# Mutating a minibinder against a four helix bundle protein

A phenylalanine stands out at one end of the binding site on this four helix bundle protein. Beside it lies a strip of leucine, valine and alanine, bordered by charged side chains. The starting design is a 63-residue minibinder that lays two helices across this surface.

Target sequence: MARYEHLPIYRDALNLAVHFEKIVANFSRYHKYTLGSELRNASRKTVTLIIQANNQSDKQQALGTLRDQLEELLLLVRIAKEAQAFKSFNAYSHVVELTAKVCRQNEGWLKSQSQSPQKKPDKSARMR

Starting binder sequence: MTKEEYIDKAMDSFIEARASGTMSRSSIIAVFLYYIEKAEEEHGESSEDDEEYLEELEEYDNQ

Predicted structure:
């Protein structure tokens, strides 16, 4: 069993990606294979980036990349809302909430990495 | 504010912070999360709502 499967952020990101598969199935044909494809791909990338971050010793850079991906996902969600691709406000709201769970976990993981290294390579002068 | 209004505010604030060009990436995400946390504090967590929503999607897919 892979260790990352026990991480809450992995479980939340997988749930998010599965949720996008279901939501996009309800998109109109005009959106399903354009915005819908981008939403599905972006949400799947969050899962991949979590697995990659788990495998890296320098997690701050990997989790920063995940933060960038989550921001792009939020932008795509907003575009999809403005294009009226979501069937209802409830569908949009749930996607935003699920994405926020992953964002919160990523920010928490980033903060733990700032506290965890007691011997930073450059004594943190170049960090941030 | 209603839960829906908080969700709208979270996304509006995210977009405005991103467009300003003056905020760090961590600060942009923090503004977004701030309003999501307010929604949870005032209206409860959405996890049970998520499960109910998923059940609604399954019923919808059967149509």
């Amino acid at each position: 069993m892979a260790r990352y499967e026990h991480l809450p952020i992995y479980r939340d990101a997988l749930n998010l990606a599965v949720h996008f598969e279901k939501i996009v199935a309800n998109f109109s044909r005009y959106h399903k294979y354009t915005l819908g494809s981008e939403l599905r791909n972006a949400s799947r990338k969050t899962v991949t980036l979590i697995i990659q971050a788990n495998n890296q010793s320098d997690k701050q850079q990997a989790l920063g990349t995940l933060r960038d991906q989550l921001e792009e996902l939020l932008l795509l969600v907003r575009i999809a809302k403005e294009a009226q691709a979501f069937k209802s406000f409830n569908a949009y709201s749930h996607v935003v909430e699920l994405t926020a769970k992953v964002c919160r976990q990523n920010e928490g993981w980033l903060k733990s990495q700032s506290q965890s290294p007691q011997k930073k390579p450059d004594k943190s002068a170049r960090m941030r | 504010m209603t839960k829906e209004e908080y969700i709208d505010k979270a996304m509006d604030s995210f977009i405005e912070a991103r467009a300003s060009g003056t905020m760090s990436r961590s600060s942009i995400i923090a503004v977004f999360l701030y309003y999501i946390e307010k929604a949870e504090e005032e209206h409860g967590e959405s996890s049970e709502d998520d499960e109910e929503y998923l059940e609604e999607l399954e019923e919808y897919d059967n149509q």

All structures and outcomes here are computed rather than measured, with each predicted complex scored where the two proteins meet. Each round mutates the binder and is compared with the best design so far.

Round 1. I7E is predicted to destabilize the complex severely and is dropped. In the binder's first helix, I7 rests against target F89, S93, V96 and E97. Glutamate hydrogen bonds to S93, but it loses the F89 and V96 contacts and brings its negative charge near E97, and the pose shifts. Lost nonpolar packing and charge repulsion probably both contribute.

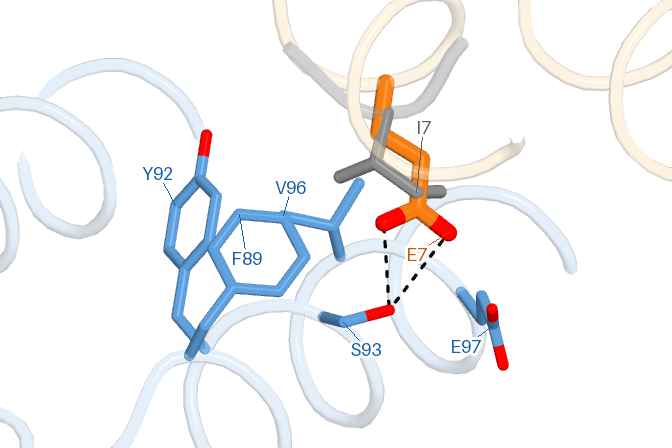
I7E near target F89, S93, V96 and E97, with the old side chain gray, the new one orange and target residues blue. Here and below, any dashes link polar atoms that lie close in one sampled model; the description keeps to bonds found in a majority of the models.

Round 2. S46T+Y53R scores about level with the start and is not kept. Neither loop position initially has a lasting contact with the target. In a shifted pose, T46 touches target H94 and hydrogen bonds to target E97, while R53 stays free. Binder E45 also pairs with target K101, yet the new contacts bring no net gain.

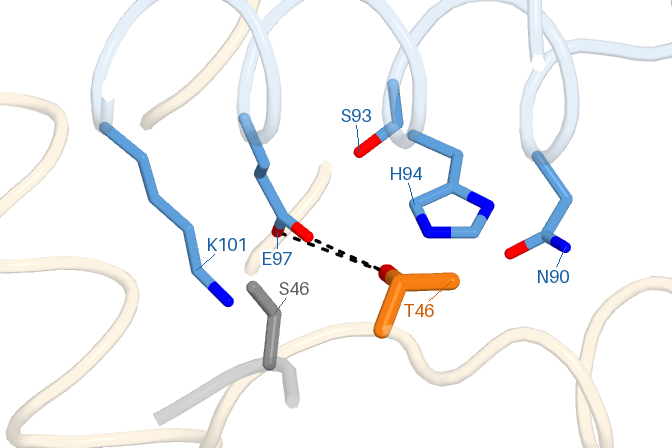
S46T near target S93, H94, E97 and K101.

Round 3. E40Q+Y53Q leaves predicted affinity about where it was, and is set aside. On the second helix, Q40 replaces a salt bridge to target R104 with a hydrogen bond. Q53 newly reaches target P8 and Q105, hydrogen bonding to the latter. Binder E45 comes close to target E97, a like-charge pairing that may offset any benefit.

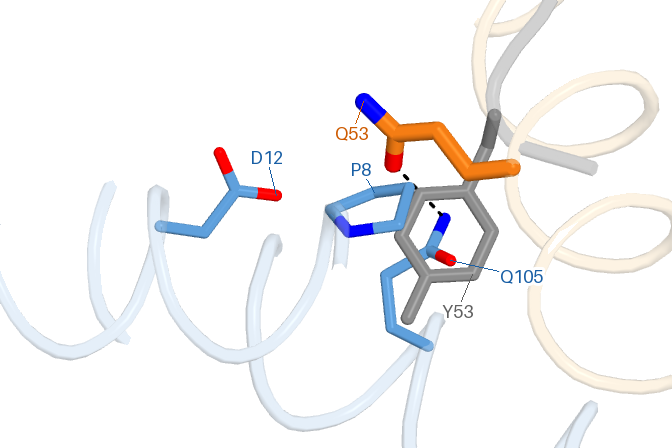
Y53Q near target P8, D12 and Q105, with the old binder laid onto the new pose.

Round 4. S46L is far inferior by the score and is discarded. The loop serine has no steady partner in the starting complex, and the variant cannot be placed on the target with confidence, so contacts do not explain the loss. The loop may need a small or polar residue here, since threonine is tolerated in round 2.

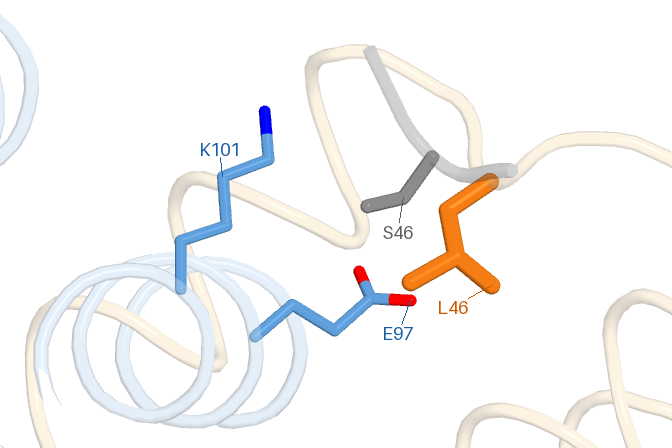
S46L near target E97 and K101, with the variant laid onto the earlier design's pose.

Round 5. D49N makes no appreciable difference to the score and is not retained. Neither side chain at this loop position holds on to the target, so removing the charge appears to matter little.

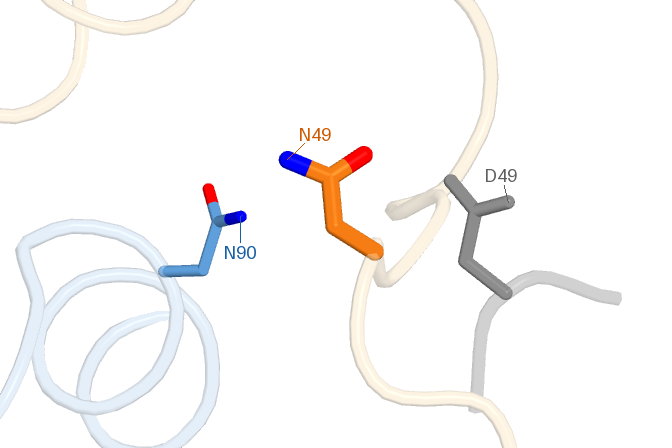
D49N near target N90, with the old binder laid onto the new pose.

Round 6. With R18K, predicted affinity is essentially unchanged, so arginine stays. From the first helix, R18 forms salt bridges to target E71 and E72, while lysine keeps only the one to E71. A single bridge seems sufficient here.

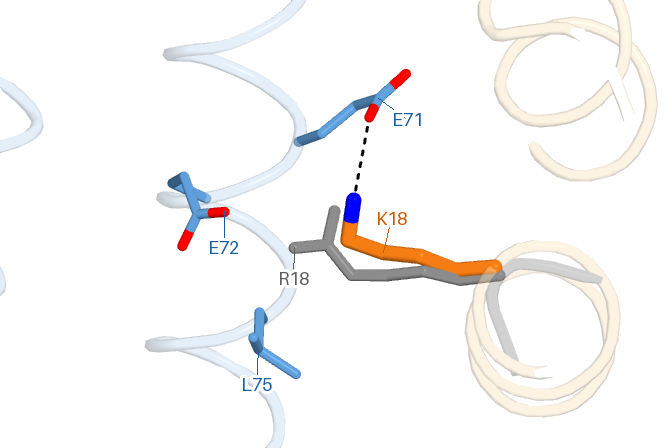
R18K near target E71, E72 and L75.

Round 7. S47A is neutral by the score and is left behind. This loop residue makes no consistent target contact with or without its hydroxyl. Binder I7 loses touch with target E97, at no evident cost.

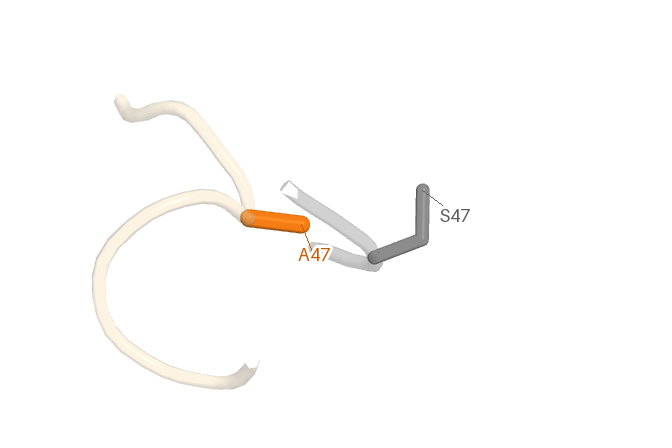
S47A, with the old binder laid onto the new pose and no target residue close enough to draw.

Round 8. K3R is predicted neither to stabilize nor to destabilize the complex, and lysine remains. Both positively charged side chains form a salt bridge from the start of the first helix to target E97.

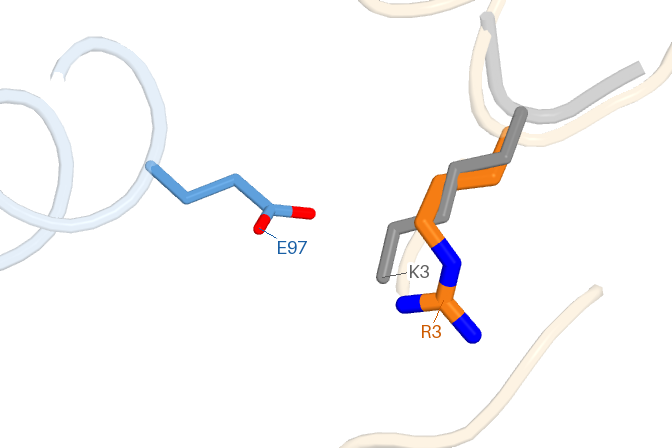
K3R near target E97.

Round 9. I15V scores much like the start and is not adopted. Although the pose shifts, valine leans on target R78 as isoleucine does. The carbon removed from this first-helix side chain apparently contributes little.

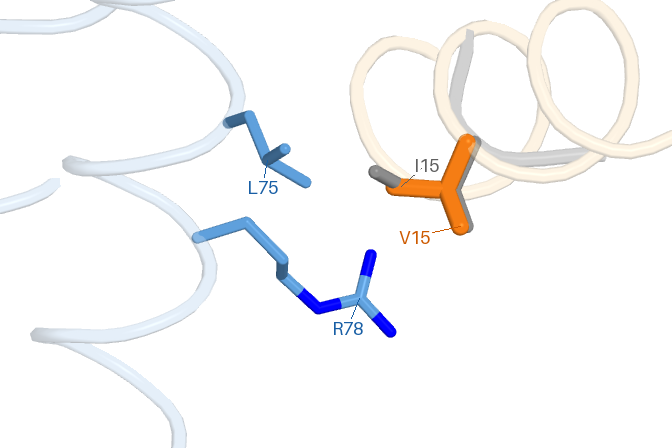
I15V near target L75 and R78.

Round 10. E4D+Y60R has little effect on predicted affinity and is not carried forward. The pose moves, but the shorter D4 still lies against target F89. Position 60, in the binder's tail, finds no stable partner as either tyrosine or arginine.

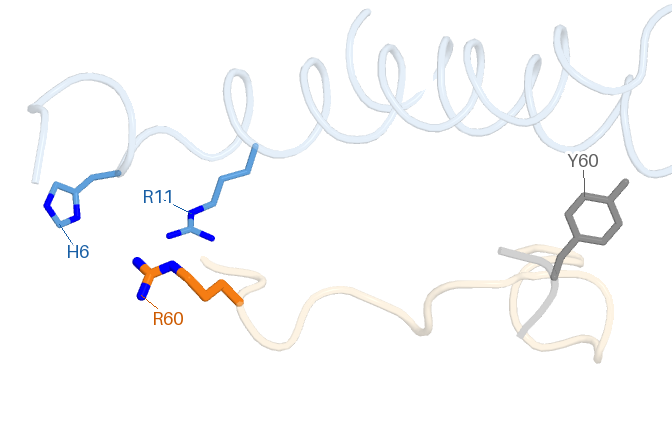
Y60R near target H6 and R11, with the old binder laid onto the new pose.

Round 11. E4M also comes out about even, leaving the start as the best design so far. Methionine takes over the contact with target F89, and in the shifted pose binder R25 meets target R67. A nonpolar side chain might seem the better partner for an aromatic ring, but it brings no advantage here.

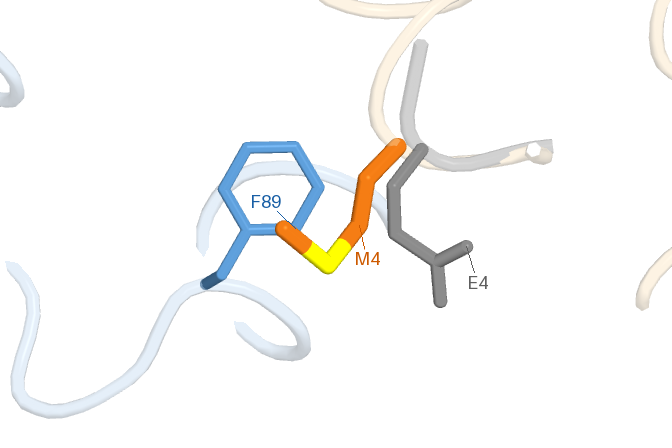
E4M near target F89.

Round 12. E40Q is predicted to stabilize the complex and becomes the best design so far. The pose shifts, and position 40 trades its salt bridge with target R104 for a hydrogen bond to target E97. Unlike glutamate, a neutral amide can donate a hydrogen bond to that carboxylate, which may explain the gain. In round 3, alongside Y53Q, the same glutamine faces R104 with no overall benefit, so context seems to matter.

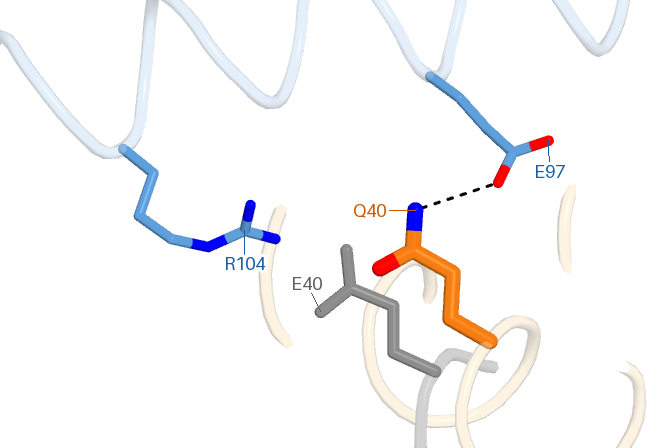
E40Q near target E97 and R104.

Round 13. I29V, added to the E40Q design, barely moves the score and is not kept. On the second helix, I29 touches target R67, E71, C103 and E107. The smaller valine, in a shifted pose, retains only R67 and E107, suggesting that the other two contacts are dispensable.

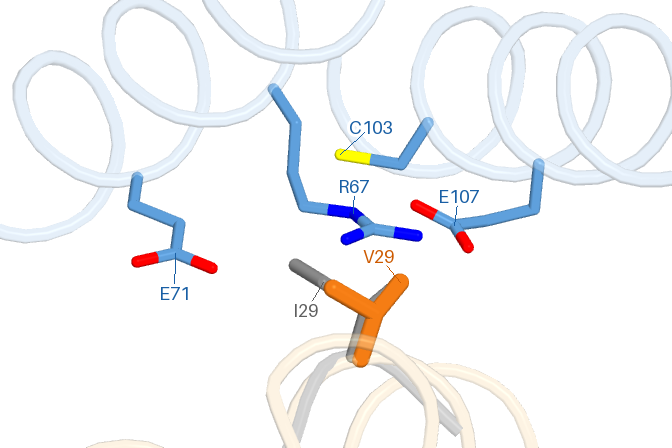
I29V near target R67, E71, C103 and E107.

Round 14. Predicted affinity is lower with F14L+E48Y, and the pair is dropped. In the first helix, F14 covers target E71 and L74, whereas leucine reaches only L74. In the loop, Y48 gains contacts with target H19, N90 and H94 that glutamate lacks. The lost ring at 14 is a plausible cause, but neither mutation is tested alone.

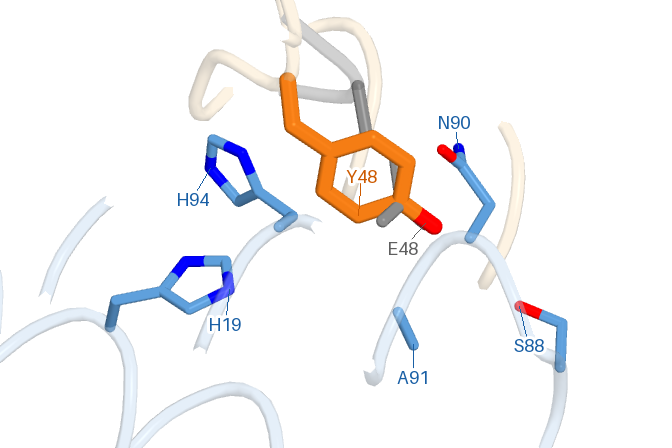
E48Y near target H19, N90 and H94.

Round 15. I15F+D49N is superior by the score and becomes the best design so far. Where I15 only grazes target L75 and R78, phenylalanine sits against L74, L75 and R78. N49 still has no regular contact. As the pose shifts, binder I29 and L33 give up some packing, and binder R25 nears the positive charge of target R67. A larger ring over two leucines and an arginine stem is the likelier source of the gain, given the neutral D49N result in round 5, but I15F is never tested separately.

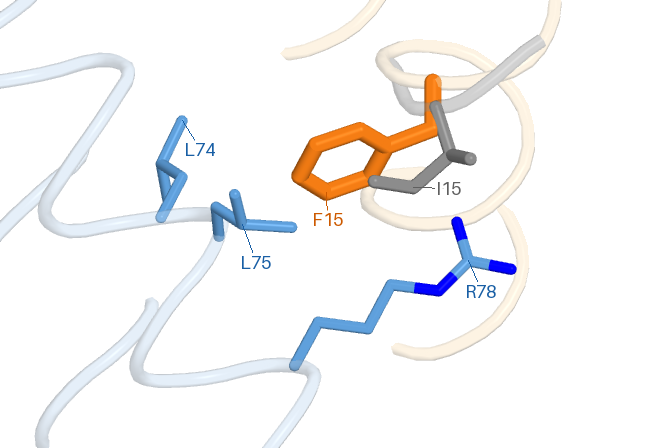
I15F near target L74, L75 and R78.

Round 16. E4R+S46L gives a far lower predicted affinity and is discarded. By now binder S46 touches target H94 and hydrogen bonds to target E97, including a backbone bond. Leucine loses all of this, R4 leaves target F89, and binder I29 parts from target R67 as the pose shifts. S46L is damaging alone in round 4, so it could account for this loss, although E4R may contribute.

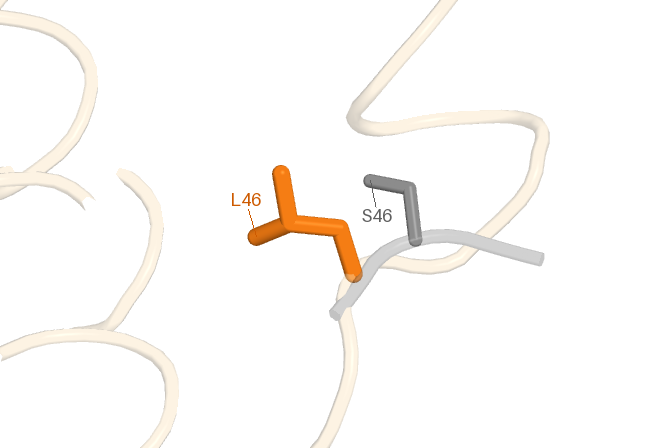
S46L, with the old binder laid onto the new pose and no target residue close enough to draw.

Round 17. E4D+I7E is far inferior by the score and goes no further. In the best design so far, E4 touches target F89, and I7 nestles among target F89, Y92, S93 and V96. The variant has no reliable pose to inspect. Rounds 1 and 10 point to the charge at position 7 as the probable cause.

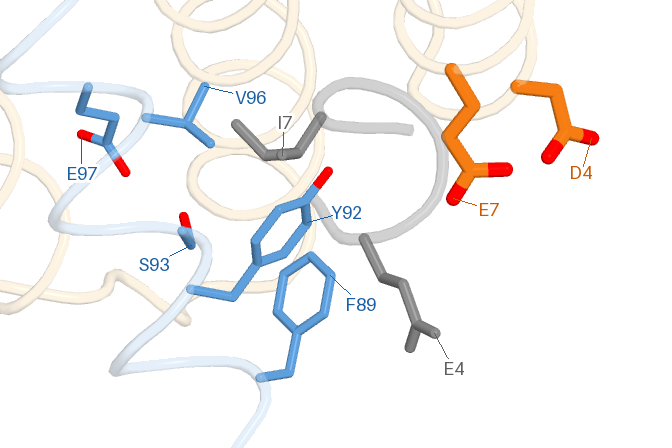
I7E and E4D near target F89, Y92, S93, V96 and E97, with the variant laid onto the earlier design's pose.

Round 18. R25Q leaves the score roughly unchanged, and arginine is retained. On the second helix, R25 forms salt bridges to target D68 and E71 but lies against the like-charged R67. Glutamine turns the bridges into hydrogen bonds and removes the repulsion, and these effects may cancel.

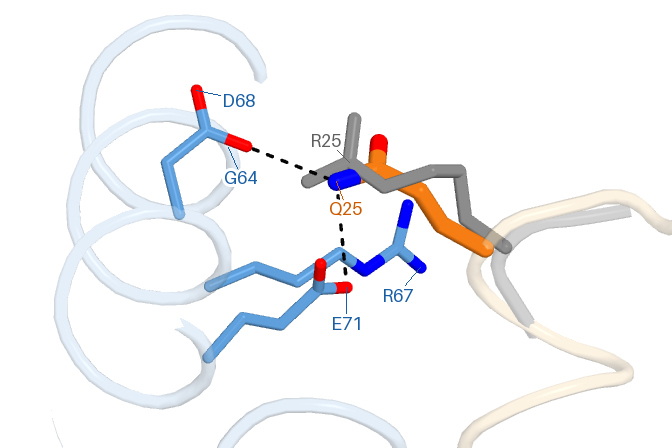
R25Q near target R67, D68 and E71.

The best design overall is that of round 15, carrying I15F+E40Q+D49N. It is superior to the start by the score, and its interface is predicted with confidence.

Final binder sequence: MTKEEYIDKAMDSFFEARASGTMSRSSIIAVFLYYIEKAQEEHGESSENDEEYLEELEEYDNQ

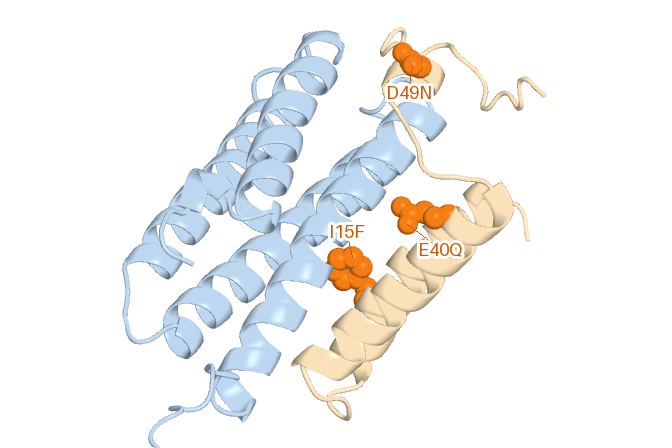
The final complex, with the target pale blue, the binder pale orange and side chains that differ from the start as orange spheres.

The predictions favor a binder that covers the target's nonpolar strip. Binder position 7 needs a hydrophobic side chain such as isoleucine against target F89, Y92 and V96. The favored design has phenylalanines at 14 and 15, around target L74, L75 and R78, though evidence for each comes from paired mutations. Binder M11, F32, L33 and I36 complete the cover over target L74, V96 and A100, but are never varied.

At the rim, the predictions favor partners for the target's acidic residues. Target E97 takes a lysine or arginine at binder position 3, a neutral glutamine at 40 and a small hydroxyl-bearing residue at 46. Target E71 and D68 accept a positive residue at 18 and arginine or glutamine at 25. The choices to avoid are glutamate at 7, leucine at 46 and the F14L+E48Y combination, and extra loop contacts do not by themselves guarantee higher predicted affinity.